# Side-chain swaps in an antibody Fv against a YprB ribonuclease H-like domain-containing protein

Target, the YprB ribonuclease H-like domain-containing protein of the Parcubacteria group (possibly a single domain): MPNGMRKIVFDIETKNFLSEVEKIDLALVAIHDSLTDSYSSYLEEDLAKLWPILERADMLIGFNSDHFDIPILNKYYPGDLTKIKSLDILKEIKDSYGRRMRLRRAT

Starting Fv, numbered sequentially along each chain: VH: QVQLQESGPGLVKPSETLSLTCTVSGYSDISSYKWNWIRQPFGKGLEWMGYINSYGLTSFNPSLKNRVTISRDTSKNQFSLKLSSVTAADTAVYYCARVTFGGYFDYWGQGTTVTVSS VL: DIQMTQSPSSLSASVGDRVTITCRASQDIYNVLNWYQQKPGKAPKLLIYYADELQSGVPSRFSGSGSGTDYTFTISSLQPEDIATYFCQQRRFISLTFGGGTKLEIK

Folding the sequences together gives this model.
């Protein structure tokens, strides 16, 4: 089982917080890499070291990441991060709650 | 498969605005991926000009001194380039291209030659 | 922004020769460097990414090496179909820059 699914749990810190993604400046990215069972962080100037890790990931995992972290990080990435399979924990919580509400109405 | 085709005037006068459109067809939607303009002066290297991403956000080569605008029309599956205040130095073959997930260009148009001349 | 200096600008060699092309970046690009082949009238084709990794379907006579600011592209045994212009591209930053190209001809 040495080649199991490589999951990257990630979170960003920003220098500011604005509603417009194009105005939000990245401070750093922190990750946990399931392949190496290690934590690392990357400042904007070092993001090129992060790209090969993300490109070889089977899944990115974050909280509210589809709406916030990925669009912001995608400003710095030459490719397109939206092509990596993403598990947004906040989205999964909302979808699970919505299914429970629909099931109660149907019964 | 994806196909890209550049269109626009081949001759532009100095100080005017160069305007090109890239039409994307096949199995690719303009509202996905990053869509790029790249130019190549004759006998010289390639110069990345900018892109528009899946969110509709743009990024430009700073060496073009804010002369570049890139926009898209998702209903026509097209994206466009405007380059203002052109000079003879802007004479080149202009390509539109899609960048892959990994940051390299996998689909290119045929290129269209634009000459800046009186 | 990062300037890429590629040499030589042109090169003539015989079938079977070892061919070497170099790119130097104005600052460290952390091995985030691609090599492309462009045949006349055709769009560029990716050969090598991350300085030394061969793209799928690329013959093993092509190789890349280097680190920091200095990168080398090698054809171990030149073939007739290798007539093309070769160029490097950095992608450490979103403002992508290319080397000036090396036109390769066969004697």
């Amino acid at each position: 089982m040495p080649n199991g699914m490589r999951k990257i749990v990630f979170d960003i810190e920003t220098k500011n917080f604005l509603s417009e993604v194009e105005k939000i400046d990245l401070a750093l990215v922190a990750i946990h890499d399931s392949l190496t069972d290690s934590y690392s962080s990357y400042l904007e100037e070092d993001l090129a070291k992060l790209w090969p890790i993300l490109e070889r990931a089977d899944m990115l995992i974050g909280f509210n990441s589809d709406h916030f972290d990925i669009p912001i990080l995608n400003k710095y990435y030459p490719g397109d991060l939206t092509k990596i399979k993403s598990l947004d924990i906040l989205k999964e919580i909302k979808d699970s709650y919505g299914r429970r509400m629909r099931l109660r109405r149907a019964t | 498969q994806v196909q890209l085709q550049e269109s626009g005037p081949g001759l532009v006068k100095p100080s005017e605005t160069l305007s090109l459109t890239c039409t994307v067809s096949g199995y690719s939607d303009i509202s996905s991926y990053k869509w790029n303009w790249i130019r190549q002066p004759f006998g010289k290297g390639l110069e990345w000009m900018g892109y528009i991403n899946s969110y509709g956000l743009t990024s430009f080569n700073p060496s073009l001194k804010n002369r570049v605008t890139i926009s898209r029309d998702t209903s026509k599956n097209q994206f466009s380039l405007k380059l203002s205040s052109v000079t003879a130095a802007d004479t080149a073959v202009y390509y539109c291209a899609r960048v892959t997930f990994g940051g390299y260009f996998d689909y290119w148009g045929q290129g269209t030659t634009v000459t800046v001349s009186s | 922004d990062i300037q890429m200096t590629q040499s030589p600008s042109s090169l003539s060699a015989s079938v079977g020769d070892r061919v070497t092309i170099t790119c130097r970046a104005s600052q460290d690009i952390y091995n985030v460097l691609n090599w492309y082949q462009q045949k006349p009238g055709k769009a560029p084709k990716l050969l090598i990414y991350y300085a030394d990794e061969l793209q799928s379907g690329v013959p093993s006579r092509f190789s890349g090496s280097g680190s920091g600011t200095d990168y080398t592209f090698t054809i171990s045994s030149l073939q007739p179909e290798d007539i093309a212009t070769y160029f490097c591209q950095q992608r450490r930053f979103i403002s992508l820059t290319f080397g000036g190209g090396t036109k390769l001809e066969i004697k």

None of these binders has been made or tested; all structures and binding effects are predictions.

1. Light-chain V32L is evaluated for its effect on binding, and the prediction is strongly favorable. This CDR-L1 residue rests against target A48 both before and after the swap. Leucine reaches farther than valine and branches farther from the backbone, so it may better fill the space beside the small alanine. The variant becomes the working design.

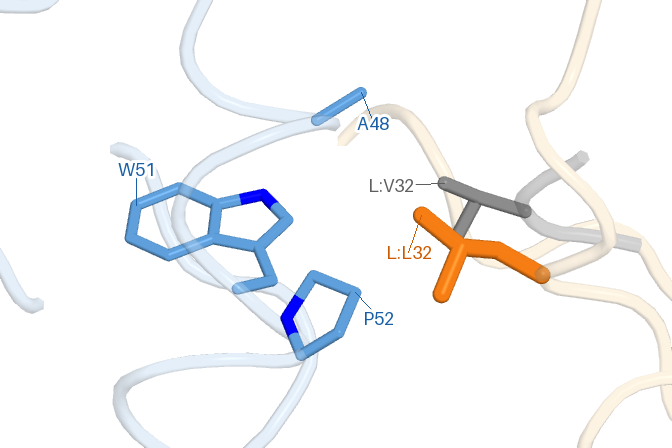
Light-chain V32L, with the old side chain in gray, the new one in orange and target A48, W51 and P52 in blue. Each close-up shows one of several predicted models, with close polar atoms joined by dashes; the text counts only contacts that most of the models share.

2. Per the model, heavy-chain V99T/light-chain I94Q probably lowers affinity sharply. Heavy-chain 99, in CDR-H3, still only grazes target P78 and G79. Light-chain 94, in CDR-L3, leaves target Y77 and P78 for Y76 and a hydrogen bond to the K75 backbone. Both swaps add polar groups that may be costly to bury, but their effects cannot be separated. Neither is kept.

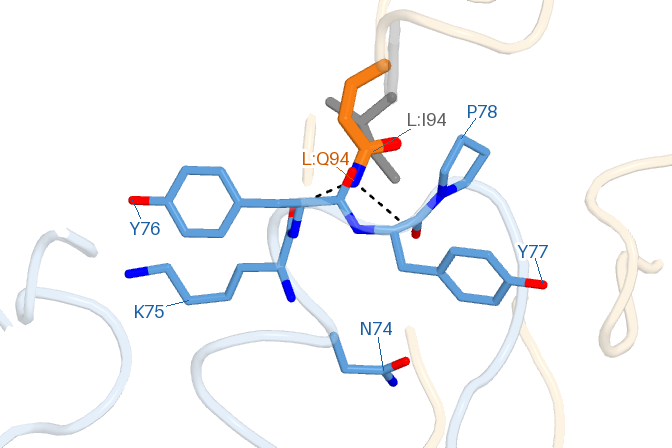
Light-chain I94Q beside target K75, Y76, Y77 and P78.

3. On this prediction, heavy-chain L57R/light-chain I94W would make binding much weaker. In the working design, heavy-chain L57 of CDR-H2 lies against target E22 and K75, and light-chain I94 against target Y77 and P78. The variant cannot be placed reliably, so crowding by the larger side chains is only a conjecture. Both swaps are dropped.

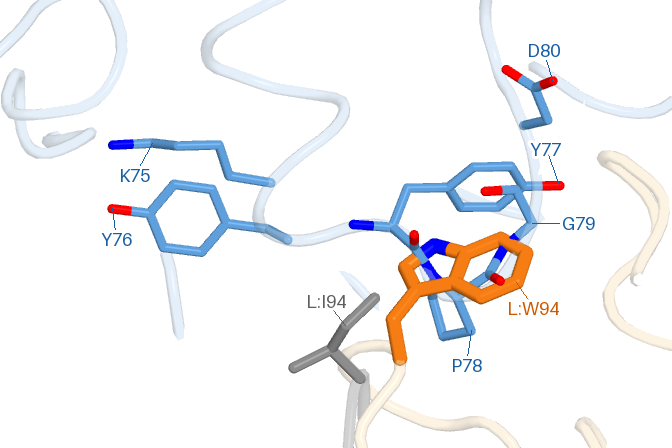
Light-chain I94W, overlaid on the working design's pose, near target Y76, Y77 and P78.

4. With heavy-chain L57H/light-chain R92H applied, predicted binding is greatly reduced. Heavy-chain H57 still meets target E22 and K75. In CDR-L3, H92 keeps target A48 but lacks arginine's hydrogen bond to the E45 backbone, and light-chain R91 loses contact with target P78. A polar ring may be a poor substitute for a flexible chain at either site. The working design stands.

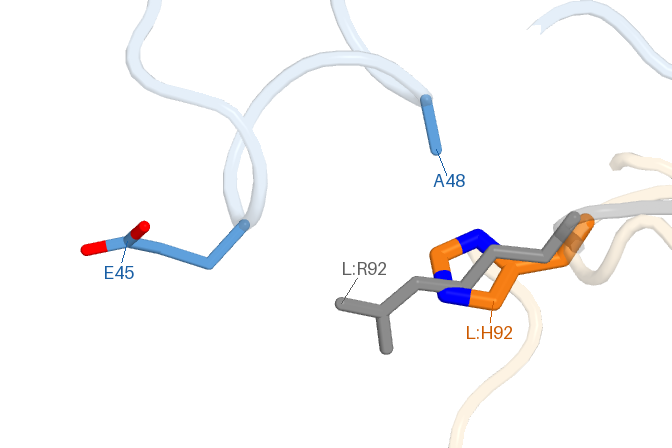
Light-chain R92H with target E45 and A48.

5. Heavy-chain T100H/light-chain R92N is expected to yield a far looser binder. Beforehand, heavy-chain T100 shares a main-chain hydrogen bond with target D80, and light-chain R92 reaches target E45 and A48. No dependable structure emerges for the variant, so contacts cannot explain the loss. The pair is discarded.

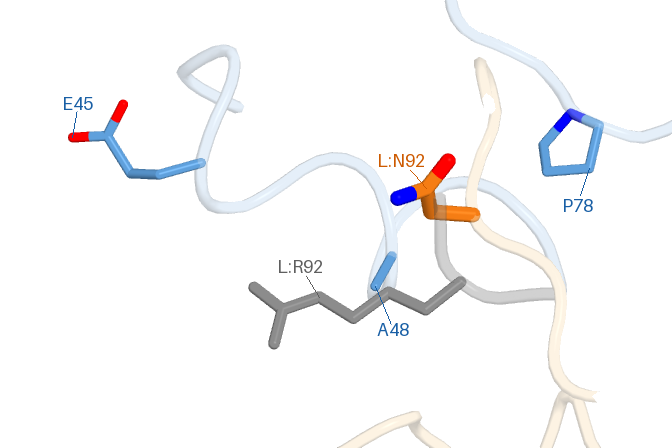
Light-chain R92N, overlaid on the working design's pose, with target E45, A48 and P78.

6. For light-chain F93N/I94A, computed binding improves on the working design. Light-chain 93 stays marginal to the interface, while A94 sits against target Y76 rather than Y77 and P78. The light-chain R92 backbone gains a hydrogen bond to target W51. Smaller side chains may let CDR-L3 settle closer, although neither swap is tested alone. Both are carried forward.

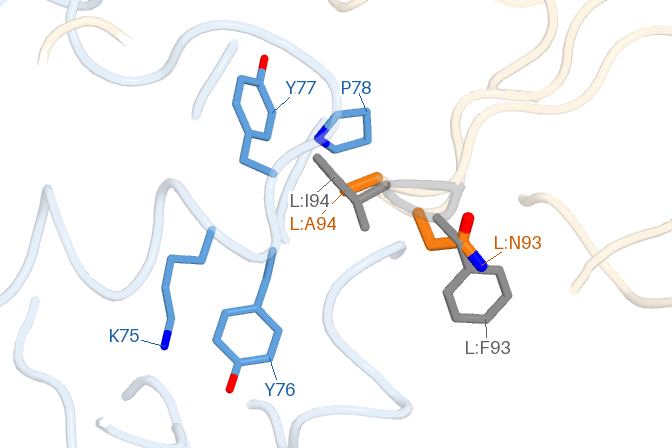
Light-chain F93N/I94A beside target K75, Y76, Y77 and P78.

7. Heavy-chain Y33K/light-chain R92M receives an unfavorable binding prediction. Heavy-chain 33, in CDR-H1, still touches target K83 but now brings a positive charge close to it. Light-chain M92 retains target A48 and W51 and gives up the bond to E45. Repulsion between the lysines is a plausible cause, though the methionine may contribute. Neither swap is kept.

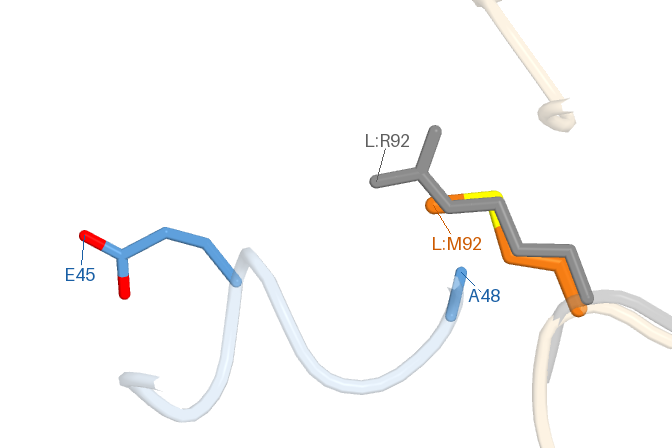
Light-chain R92M with target E45 and A48.

8. According to the model, heavy-chain V99Q probably causes a large drop in affinity. Valine only brushes target P78, G79 and D80, whereas glutamine presses against G79. The longer, polar side chain may crowd this target loop or bury an amide without a partner. Valine stays.

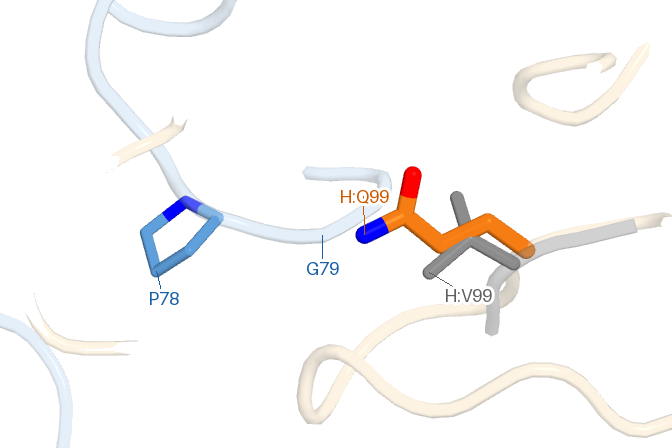
Heavy-chain V99Q next to target P78 and G79.

9. As predicted here, heavy-chain V99L/light-chain L32Y would weaken binding severely. The swaps enlarge residues that face target P78 to D80 and target A48, respectively. Either could overfill its site, but the modelled complex is too uncertain to show this. The working design is unchanged.

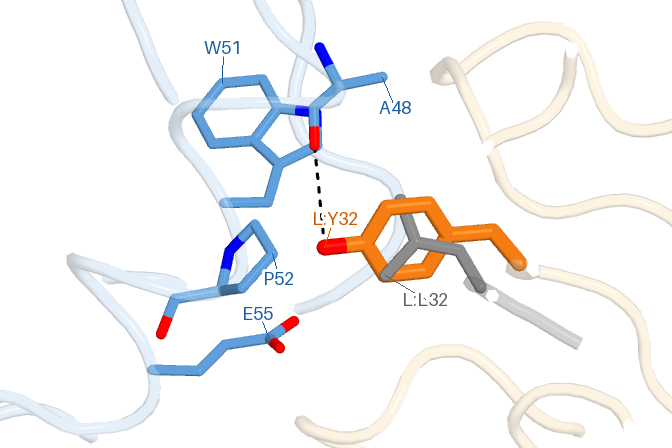
Light-chain L32Y with target A48, W51, P52 and E55.

10. With heavy-chain Y33F/Y51A in place, modelled binding is roughly maintained. Heavy-chain F33 lies along target K83 as tyrosine does, suggesting that the hydroxyl is dispensable. In CDR-H2, A51 loses the faint contact with target N74 and K75. Elsewhere, light-chain E53 gains a salt bridge to target R56. With no net benefit, the swaps are not adopted.

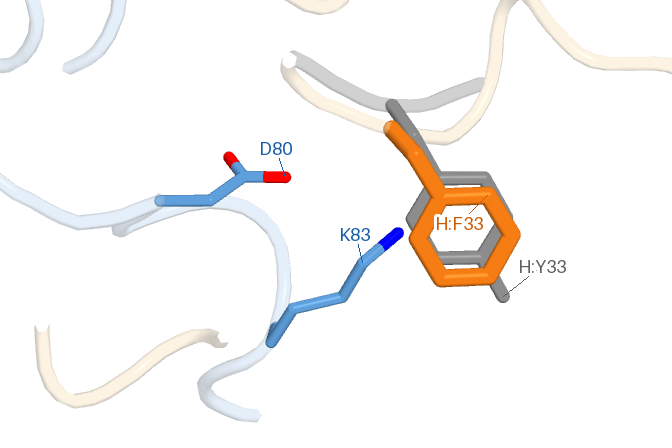
Heavy-chain Y33F beside target D80 and K83.

11. Heavy-chain K34D yields a much looser binder in the prediction. This CDR-H1 lysine donates hydrogen bonds to the backbone of target N74, Y77 and G79. Aspartate still touches G79 but makes none of those bonds, and the heavy-chain F101 backbone loses its bond to target Y77. The target's carbonyl oxygens likely call for a positive donor, which a short acid cannot supply. Lysine is retained.

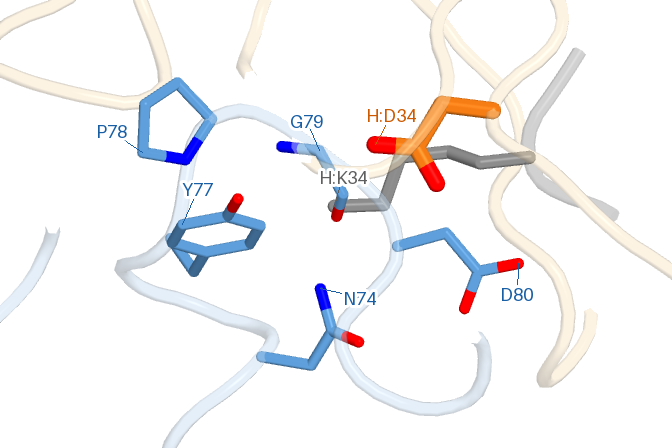
Heavy-chain K34D with target N74, Y77 and G79.

12. For light-chain L32Y alone, predicted binding falls far below that of the working design. Leucine's contact with target A48 cannot be compared with tyrosine's, because the variant has no trustworthy placement. The ring is presumably too large for the site. This swap could account for variant 9 by itself, leaving heavy-chain V99L unresolved. Leucine stays.

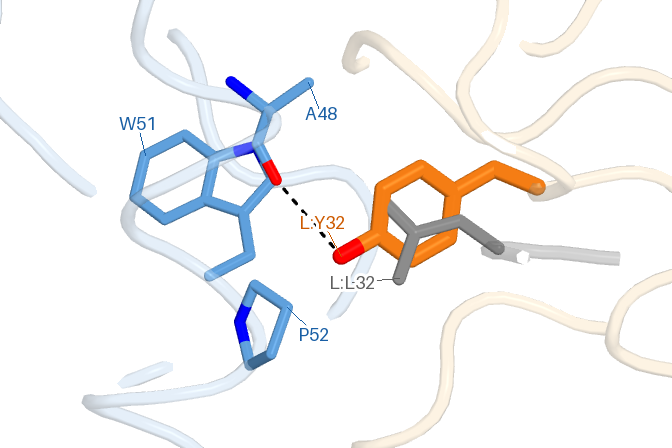
Light-chain L32Y near target A48, W51 and P52.

13. Heavy-chain F101W/light-chain E53D is assessed, and the predicted effect is neutral. In CDR-H3, tryptophan preserves phenylalanine's contacts with target E55, K83 and I84 and its backbone hydrogen bond to target Y77, so the site seems to accept either ring. In CDR-L2, the shorter D53 loses a glancing contact with target R56. Neither swap is taken up.

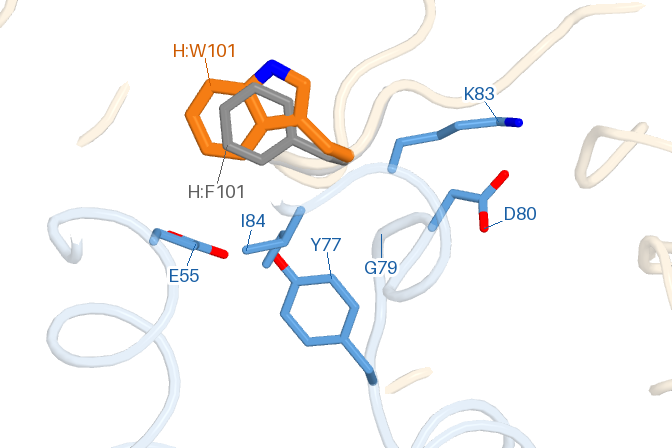
Heavy-chain F101W among target E55, Y77, K83 and I84.

14. Per the model, heavy-chain S32E/T100E probably leaves affinity about the same. Heavy-chain 32, in CDR-H1, still bonds to target K83 through its own backbone, and the new carboxylate forms no salt bridge. Heavy-chain E100 loses the main-chain bond to target D80 and only skims G79 and D80. The working design stands.

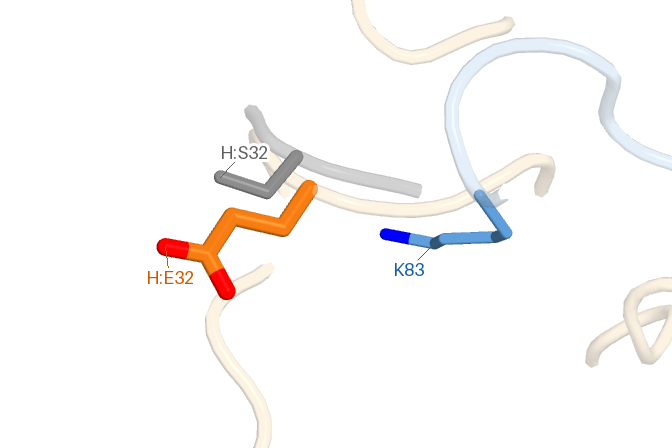
Heavy-chain S32E beside target K83.

15. On this prediction, heavy-chain L57I/light-chain L96I would make binding stronger. Heavy-chain I57 adds target K75 to its contacts with V21 and E22, and light-chain I96 of CDR-L3 closes onto target P78, which leucine only grazes. Heavy-chain F101 also gains contact with target Y77 and L81. The altered branching may improve the fit at either site, and both swaps enter the working design.

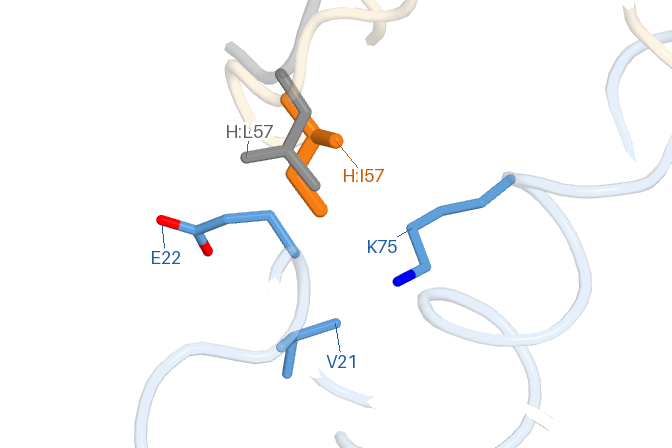
Heavy-chain L57I with target V21, E22 and K75.

16. With light-chain R92K applied, binding is expected to be maintained. Lysine keeps the contact with target A48 and the backbone bond to target W51, but not the hydrogen bond to E45. That bond therefore seems dispensable when a long, positive side chain remains. The working design keeps arginine.

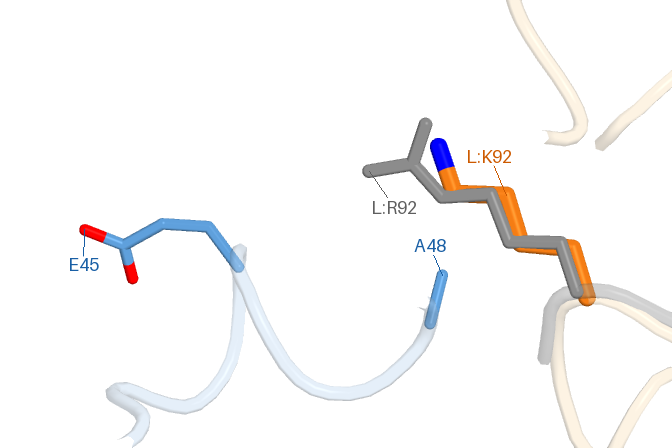
Light-chain R92K with target E45 and A48.

17. Heavy-chain K34R/light-chain L32I is computed to yield a far looser binder. Heavy-chain R34 bonds to the target backbone at N74, Y77, G79 and now P78, while light-chain I32 still meets target A48. However, heavy-chain V99 loses its contact with target G79, and heavy-chain T100 its bond to target D80. Arginine may displace CDR-H3, or isoleucine may share valine's less suitable branching. Neither swap is kept.

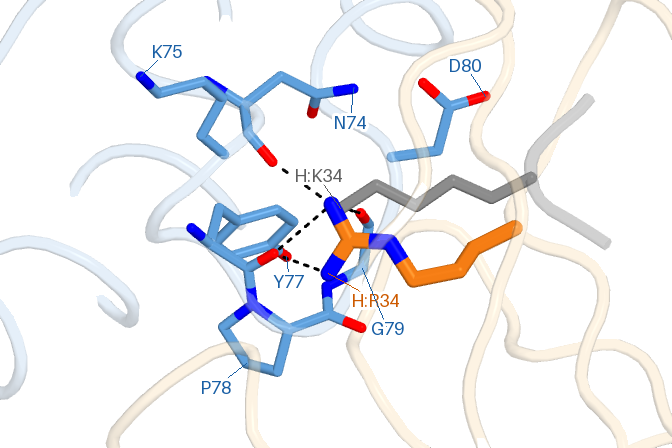
Heavy-chain K34R with target N74, Y77, P78, G79 and D80.

The best design overall is variant 15, which carries heavy-chain L57I and light-chain V32L/F93N/I94A/L96I. Its interface is modelled with confidence, and it is predicted to bind far better than the starting Fv.

Final sequence: VH: QVQLQESGPGLVKPSETLSLTCTVSGYSDISSYKWNWIRQPFGKGLEWMGYINSYGITSFNPSLKNRVTISRDTSKNQFSLKLSSVTAADTAVYYCARVTFGGYFDYWGQGTTVTVSS VL: DIQMTQSPSSLSASVGDRVTITCRASQDIYNLLNWYQQKPGKAPKLLIYYADELQSGVPSRFSGSGSGTDYTFTISSLQPEDIATYFCQQRRNASITFGGGTKLEIK

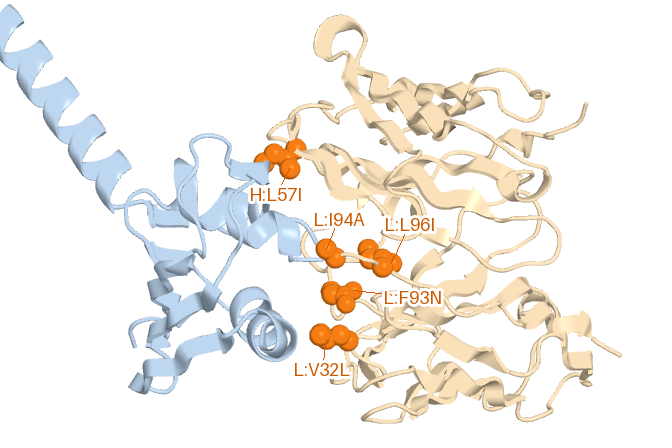
The final complex, with the target in pale blue, the binder in pale orange and side chains that differ from the start as orange spheres.

The predictions favor a binder that fits closely around target N74 to I84. Heavy-chain 34 is best as a lysine bonding to the target backbone, with aromatic rings at heavy-chain 33 and 101 against target K83. Along the target's E45 to R56 stretch, leucine at light-chain 32 gives the only gain traced to a single swap. Light-chain Y30 covers target A48 and K49, light-chain Y50 and R91 engage target E55, and light-chain 92 accepts arginine or lysine. On the evidence of paired swaps, the predictions also favor isoleucine at heavy-chain 57 and light-chain 96, and small residues at light-chain 93 and 94.

They disfavor aspartate at heavy-chain 34, glutamine in place of the compact valine at heavy-chain 99, and tyrosine at light-chain 32. Less certainly, they disfavor a positive charge beside target K83 and larger side chains at light-chain 94. Predicted gains here mostly accompany modest changes in hydrophobic shape, and an added hydrogen bond does not guarantee one.